Interviewer: The target is a thioesterase family protein from Peptoniphilaceae: MQENFTDSVKKTSYSRAFFTHATLPTDLNEGGTVYGARLLEWADNLAGVVAIKHRRGSVTTASFDSFDFLNPIRLGDFIFGEAYISGVGAKSMEIFVKFIGENSVTGDRYLAAMAFITYAALDLKDGETLPKIEGETEDEIRFIADYEKRRAKIKERRERNKDLESRIDLYAI

The starting minibinder is: GKEEIIKEIGQILGFRPYKDNNEMVEFIAAKLLDIMEAGDEEKFEYFMMWFDVSSEEKRERMKELVVELFS

Predicted complex (target, then binder):
């Protein structure tokens, strides 16, 4: 029996991915905390794994929609990353990523960073759409329920930027 | 031009040199512009702390580059 990918529903656990890392000196800025650039790079890689699993094919990063830097991560701390689908359109996926830091001596944990990243599915056949998504935890259900609101804000910002672009006088300078 | 500006911003932010990080760099630059236009110096310094906490020269250079990128 041929499974119709368009009609399938996946739980967030189907594509969920994790990251575990002990901080290294090469991860740190001059102030002794993990570079924001490292967190962005790790988030994109982790979200890419989630997107590939949900799509089971070619994907690409479409946009970084938000990235919140909350608490610095210092040398010797552990970093735990988790990513899962927070919303799905016909050909796009929103992935939520969080990074949790842990003091390796005390075991105390803190929320270091959060992100929403959009990936696009490539090479979908005519009429084919991504599987739908179903949340498993309270947070996942909430994020999925609110996806269309977040999507609308992103679209509004992009339309505002395009309007500005069309008004820029290329010959004024 | 703009490609050279994006490259310099990426270097200040500490992105790895062998990766096409333009979208990440532009995302961060746009957030920095918003913070600068709001006049929120505390938020600017907090944001830059994640990338370069020890160099006021790099922070001032970043402001110049962000303005130039979006001018």
């Amino acid at each position: 029996m041929q499974e119709n990918f368009t009609d399938s529903v996946k739980k967030t656990s189907y594509s969920r991915a994790f990251f575990t890392h002990a901080t290294l000196p090469t991860d740190l800025n001059e102030g002794g905390t993990v570079y924001g650039a490292r967190l962005l790079e790790w988030a994109d890689n982790l979200a890419g794994v989630v997107a590939i699993k949900h799509r089971r094919g070619s994907v690409t990063t479409a946009s970084f929609d938000s990235f919140d830097f909350l608490n610095p991560i210092r040398l010797g701390d552990f970093i735990f990353g988790e990513a899962y689908i927070s919303g799905v359109g016909a050909k796009s996926m929103e992935i939520f990523v969080k990074f949790i830091g842990e003091n390796s001596v005390t075991g105390d944990r803190y929320l270091a960073a959060m992100a929403f990243i959009t990936y696009a599915a490539l090479d979908l056949k005519d009429g084919e759409t991504l599987p739908k998504i179903e949340g498993e935890t309270e947070d996942e259900i909430r994020f999925i329920a609110d996806y269309e609101k977040r999507r609308a804000k992103i679209k509004e910002r992009r339309e505002r930027n395009k309007d500005l672009e069309s008004r820029i006088d290329l010959y004024a300078i | 031009g703009k490609e050279e500006i994006i490259k310099e911003i990426g270097q200040i932010l500490g992105f790895r040199p062998y990766k096409d990080n333009n979208e990440m760099v532009e995302f961060i630059a746009a957030k920095l512009l918003d913070i600068m236009e709001a006049g929120d110096e505390e938020k600017f310094e907090y944001f830059m702390m994640w990338f370069d906490v020890s160099s006021e020269e790099k922070r001032e250079r970043m402001k110049e580059l962000v303005v130039e990128l979006f001018s």

All structures and outcomes here are computed predictions, not measurements.

What does W50F do, in the binder's third helix?

Designer: Trp50 lies against the target's Leu39 and the stretch from Phe69 to Pro72, with backbone hydrogen bonds to Asn29 and Gly36. The mutant is predicted to bind more weakly and has no reliable pose. Phenylalanine's smaller ring probably covers too little of this patch.

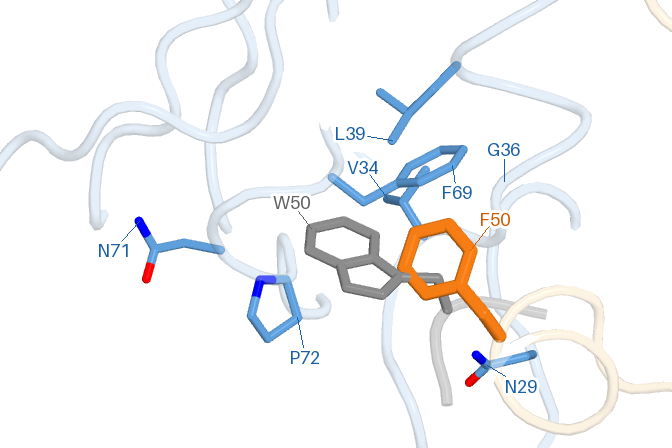
W50F near target Leu39, Phe69 and Pro72, with the old side chain gray, the new one orange and target residues blue. Only one of the repeated predictions is pictured each time, with dashes for its possible hydrogen bonds; the text follows the consensus of the predictions, so the two can differ.

Interviewer: What about K19Q, in the second helix?

Designer: Lys19 only grazes the target's Glu41. Computed binding goes down, and the binder's placement becomes uncertain. Losing a positive charge near that glutamate may matter, but so faint a contact explains little.

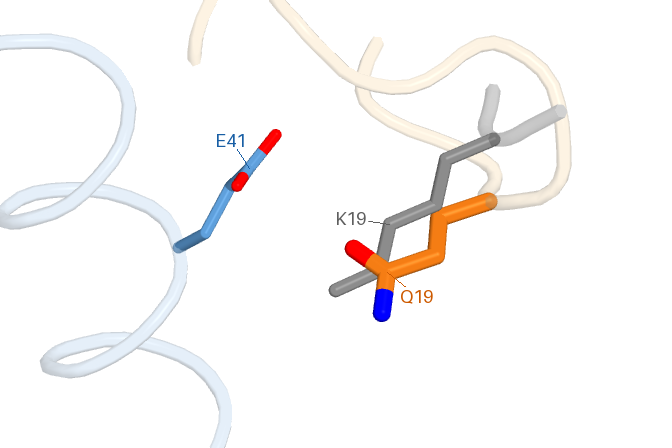
K19Q beside target Glu41.

Interviewer: And F27D, in the same helix?

Designer: Phe27 rests along a target strand, from Phe64 to Phe67. This mutant is predicted to bind more weakly, again without a dependable pose. A short, charged aspartate is probably a poor replacement for a ring among aromatic neighbours.

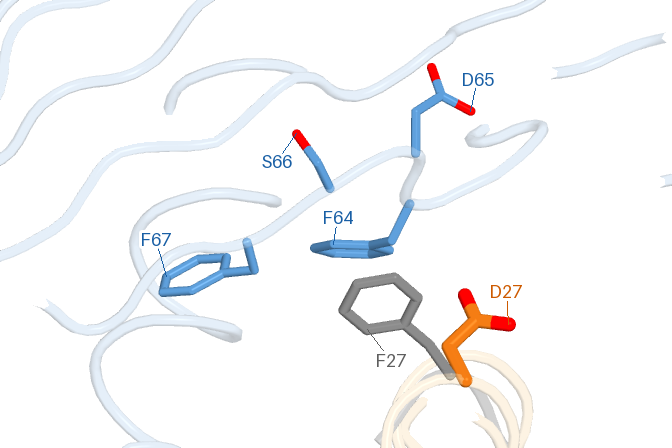
F27D laid onto the earlier design's pose, by target Phe64 to Phe67.

Interviewer: What happens with D52G?

Designer: Asp52 sits in a binder loop near the target's Glu30, which is also negative. Computed binding goes up sharply. Gly52 just brushes the target's Asn29 and Tyr35, so the gain likely comes from removing repulsion, perhaps helped by glycine's backbone freedom. This mutant replaces the starting design as the template, the best so far, on which further substitutions are made and judged.

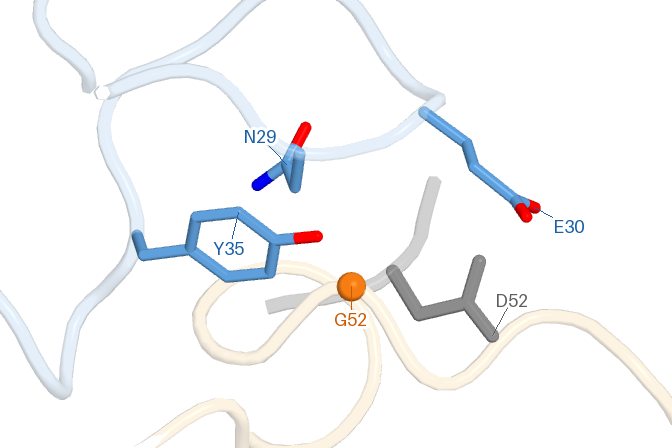
D52G with target Asn29, Glu30 and Tyr35.

Interviewer: How do R16Y and F27H fare together?

Designer: Arg16, in a loop, forms a salt bridge with the target's Asp27 and a backbone hydrogen bond to Glu41, and leans on Arg38 despite their like charges. Phe27 touches target Phe64, Ser66 and Phe67. The pair is predicted to bind far more weakly, with no trustworthy pose. Losing the salt bridge or making the ring at 27 more polar could be responsible, but the effects can't be separated.

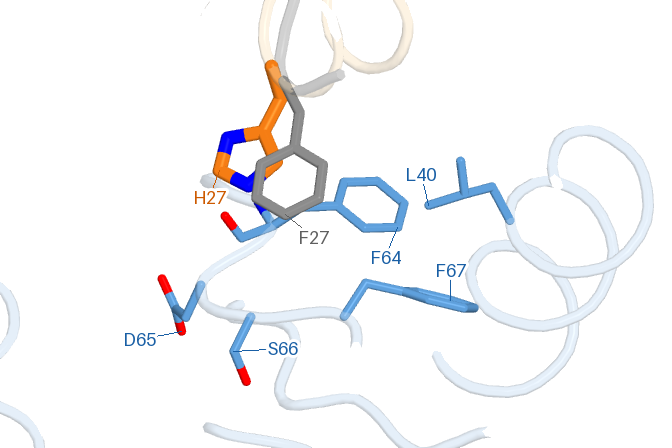
F27H laid onto the earlier design's pose, by target Leu40, Phe64 and Phe67.

Interviewer: What does W50I do?

Designer: In the template, Trp50 contacts the target's Leu39, Phe69, Asn71 and Pro72, and bonds backbone to backbone with Gly36. Computed binding goes down. Isoleucine keeps that bond but packs against Phe69 alone. The binder's Tyr46 also loses its hydrogen bond to target Leu70, and its Phe47 leaves target Phe69, suggesting that the broad indole ring supports neighbouring contacts.

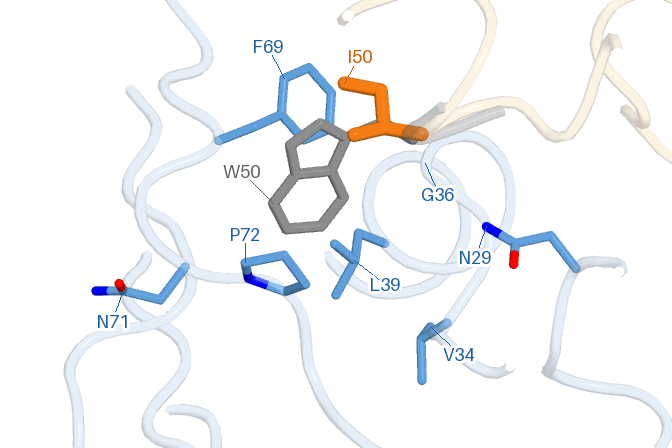
W50I among target Gly36, Leu39, Phe69 and Pro72.

Interviewer: And W50V?

Designer: It replaces the same tryptophan, spanning target Leu39, Phe69, Asn71 and Pro72. Here computed binding drops steeply. Valine shows the same pattern as isoleucine, and the binder's Ile28 loses target Phe69 too. The still smaller side chain probably loosens the whole cluster.

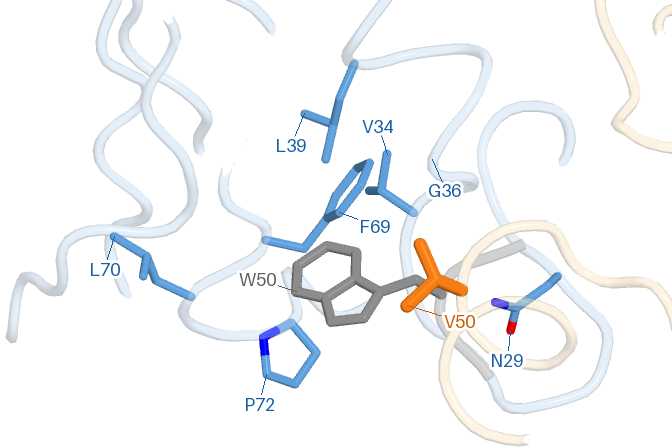
W50V among target Gly36, Leu39, Phe69 and Leu70.

Interviewer: What about D20R, in the second helix?

Designer: Asp20 has no lasting contact with the target. Predicted binding is essentially unchanged, so the template stays. Arg20 skims the target's Asp44, and the binder's Asn21 gains a hydrogen bond to target Glu41, apparently too little to matter.

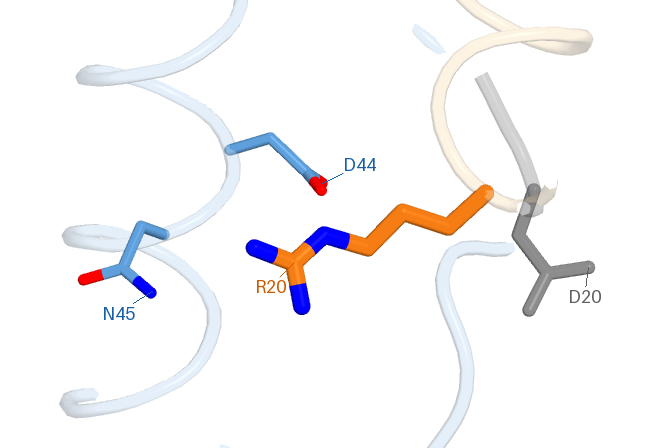
D20R near target Asp44 and Asn45.

Interviewer: And E37W, further along that helix?

Designer: Glu37 also lacks a steady partner on the target. Computed binding stays about level, and the substitution isn't kept. Tryptophan reaches the target's Leu164 and Ile168, but this packing outside the main site seems to add little.

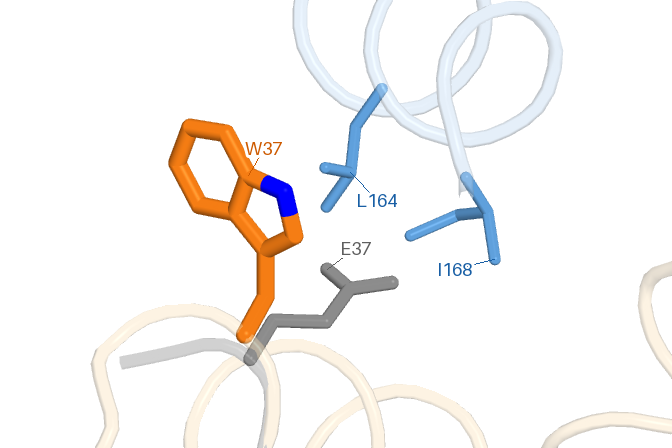
E37W with target Leu164 and Ile168.

Interviewer: What comes of F47Y, in the third helix?

Designer: Phe47 sits against the target's Phe69. The mutant is predicted to bind more tightly and becomes the template. Tyr47 keeps that contact, and the binder's Tyr46 now packs against Phe69 as well. The added hydroxyl shows no hydrogen bond to the target, so the benefit may lie in how the rings settle together.

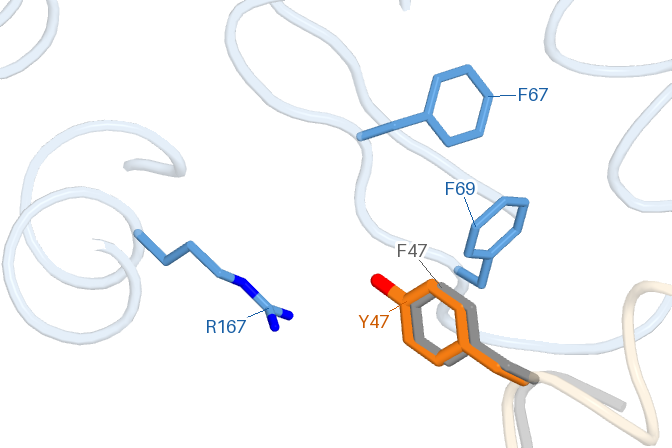
F47Y with target Phe67, Phe69 and Arg167.

Interviewer: What about F27Y?

Designer: Phe27 covers the target's Phe64 to Phe67. Predicted binding hardly moves, and the template keeps phenylalanine. Tyrosine retains most of the packing, loses target Asp65 and hydrogen bonds to the backbone of Phe67. That bond may only repay the cost of taking the hydroxyl out of water.

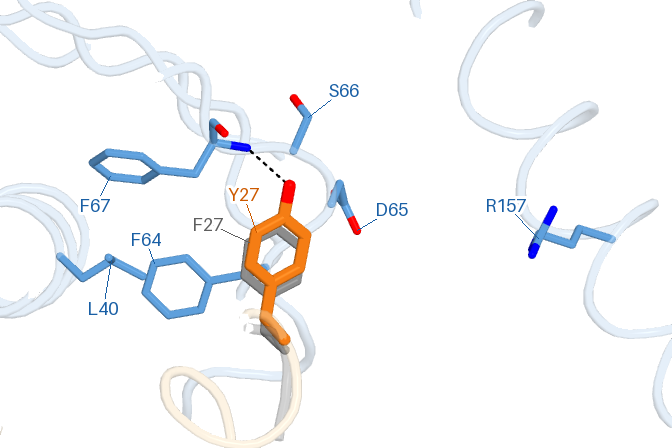
F27Y beside target Leu40 and Phe64 to Phe67.

Interviewer: How about R16P with Y46R?

Designer: Arg16 lies against the target's Arg38 and makes a backbone hydrogen bond to Glu41. Tyr46 touches target Phe69 and bonds to the backbones of Phe69 and Leu70. Computed binding goes down a long way, and no reliable pose emerges. Proline restricts the loop and has no backbone hydrogen to donate, while arginine lacks tyrosine's ring and hydroxyl. Either or both could account for the loss.

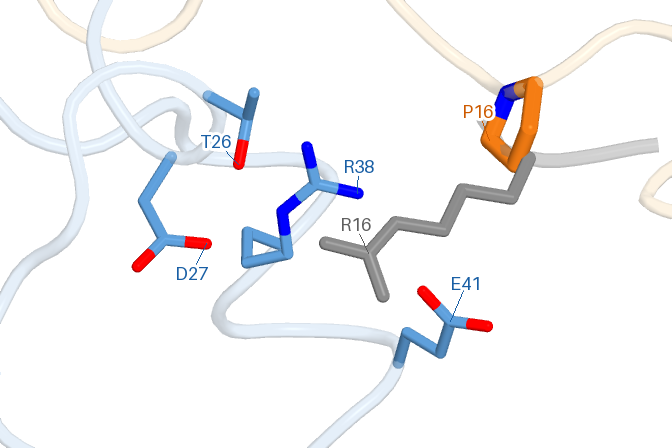
R16P near target Asp27, Arg38 and Glu41.

Interviewer: And D20R with K31I?

Designer: Neither Asp20 nor Lys31, both in the second helix, touches the target consistently. This mutant is predicted to bind more tightly, and both substitutions enter the template. Arg20 now forms a salt bridge with the target's Asp44, while Ile31 makes no steady contact. The bridge may help, but D20R alone is neutral on an earlier template and K31I has no separate mutant, so neither can take the credit.

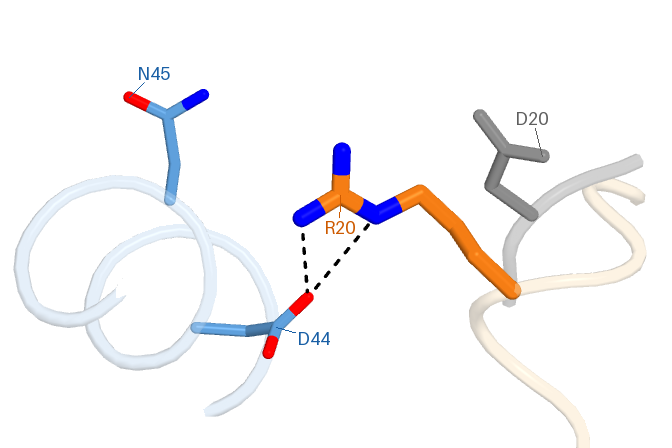
D20R with target Asp44 and Asn45.

Interviewer: What happens with W50A?

Designer: Trp50 still lies across the target's Leu39, Phe69, Asn71 and Pro72, with its backbone hydrogen bond to Gly36. The mutant is predicted to bind far more weakly, so the template keeps tryptophan. The binder can't be placed with confidence, but alanine's lone methyl group likely leaves most of this patch uncovered, in line with the other smaller residues here.

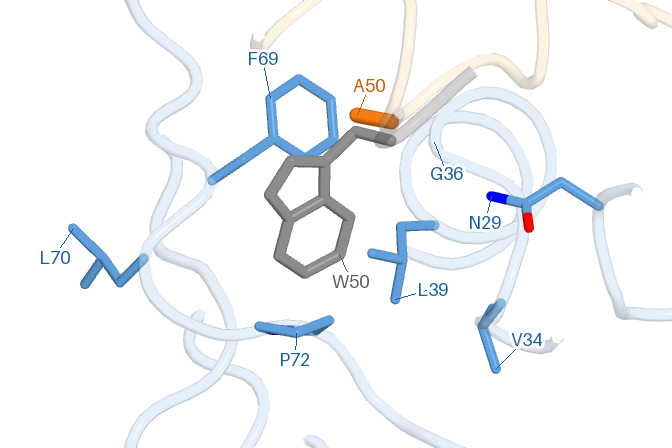
W50A among target Gly36, Leu39, Phe69 and Pro72.

Interviewer: What does E23I do, in the second helix?

Designer: Glu23 hydrogen bonds to the backbone of the target's Ser63. Computed binding goes up, and the substitution is kept. Isoleucine trades that bond for packing against target Thr61 and Phe64. A branched nonpolar side chain likely suits this strand surface better than a charge that is costly to bury.

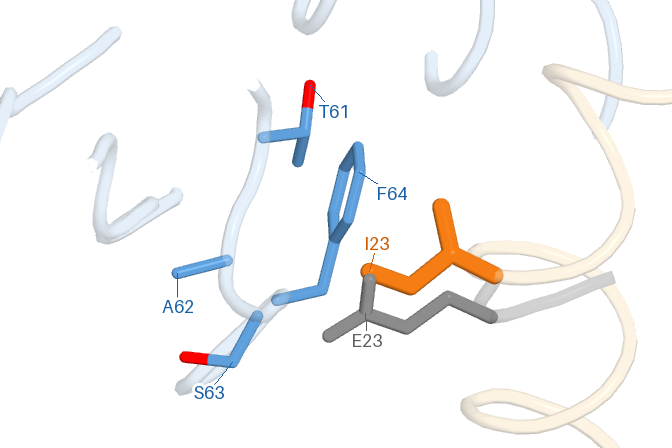
E23I along target Thr61 to Phe64.

Interviewer: Which design comes out best overall?

Designer: The one carrying D20R, E23I, K31I, F47Y and D52G, which has a confidently modelled interface and is predicted to bind far more tightly than the start: GKEEIIKEIGQILGFRPYKRNNIMVEFIAAILLDIMEAGDEEKFEYYMMWFGVSSEEKRERMKELVVELFS

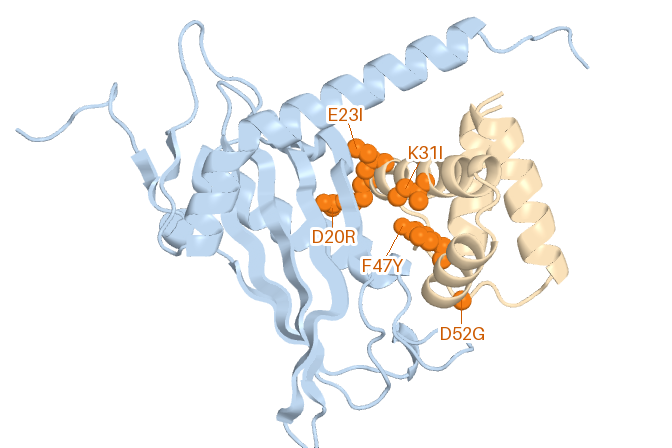
The final complex, with the target pale blue, the binder pale orange and side chains that differ from the start as orange spheres.

Interviewer: So what does this target want from a binder?

Designer: The predictions favor an aromatic and nonpolar face over the target's Leu39, Leu40, Phe64, Phe67 and Phe69. Binder position 50 calls for tryptophan, and 27 for phenylalanine or tyrosine. Tyrosine is preferred at 47 and isoleucine at 23. The binder's Phe15, Met24, Ile28 and Phe51 complete the modelled packing, though no mutant tests them. Its Arg16 and Tyr46 supply hydrogen bonds and look worth keeping, although each is only changed as part of a pair.

Around that face, the predictions favor glycine over aspartate at 52, near the target's Glu30. They also favor the binder's Arg20 together with Ile31, though the salt bridge to target Asp44 isn't among the final design's steady contacts. They argue against shrinking position 50, putting an acid at 27, or assuming that an extra contact always raises predicted binding.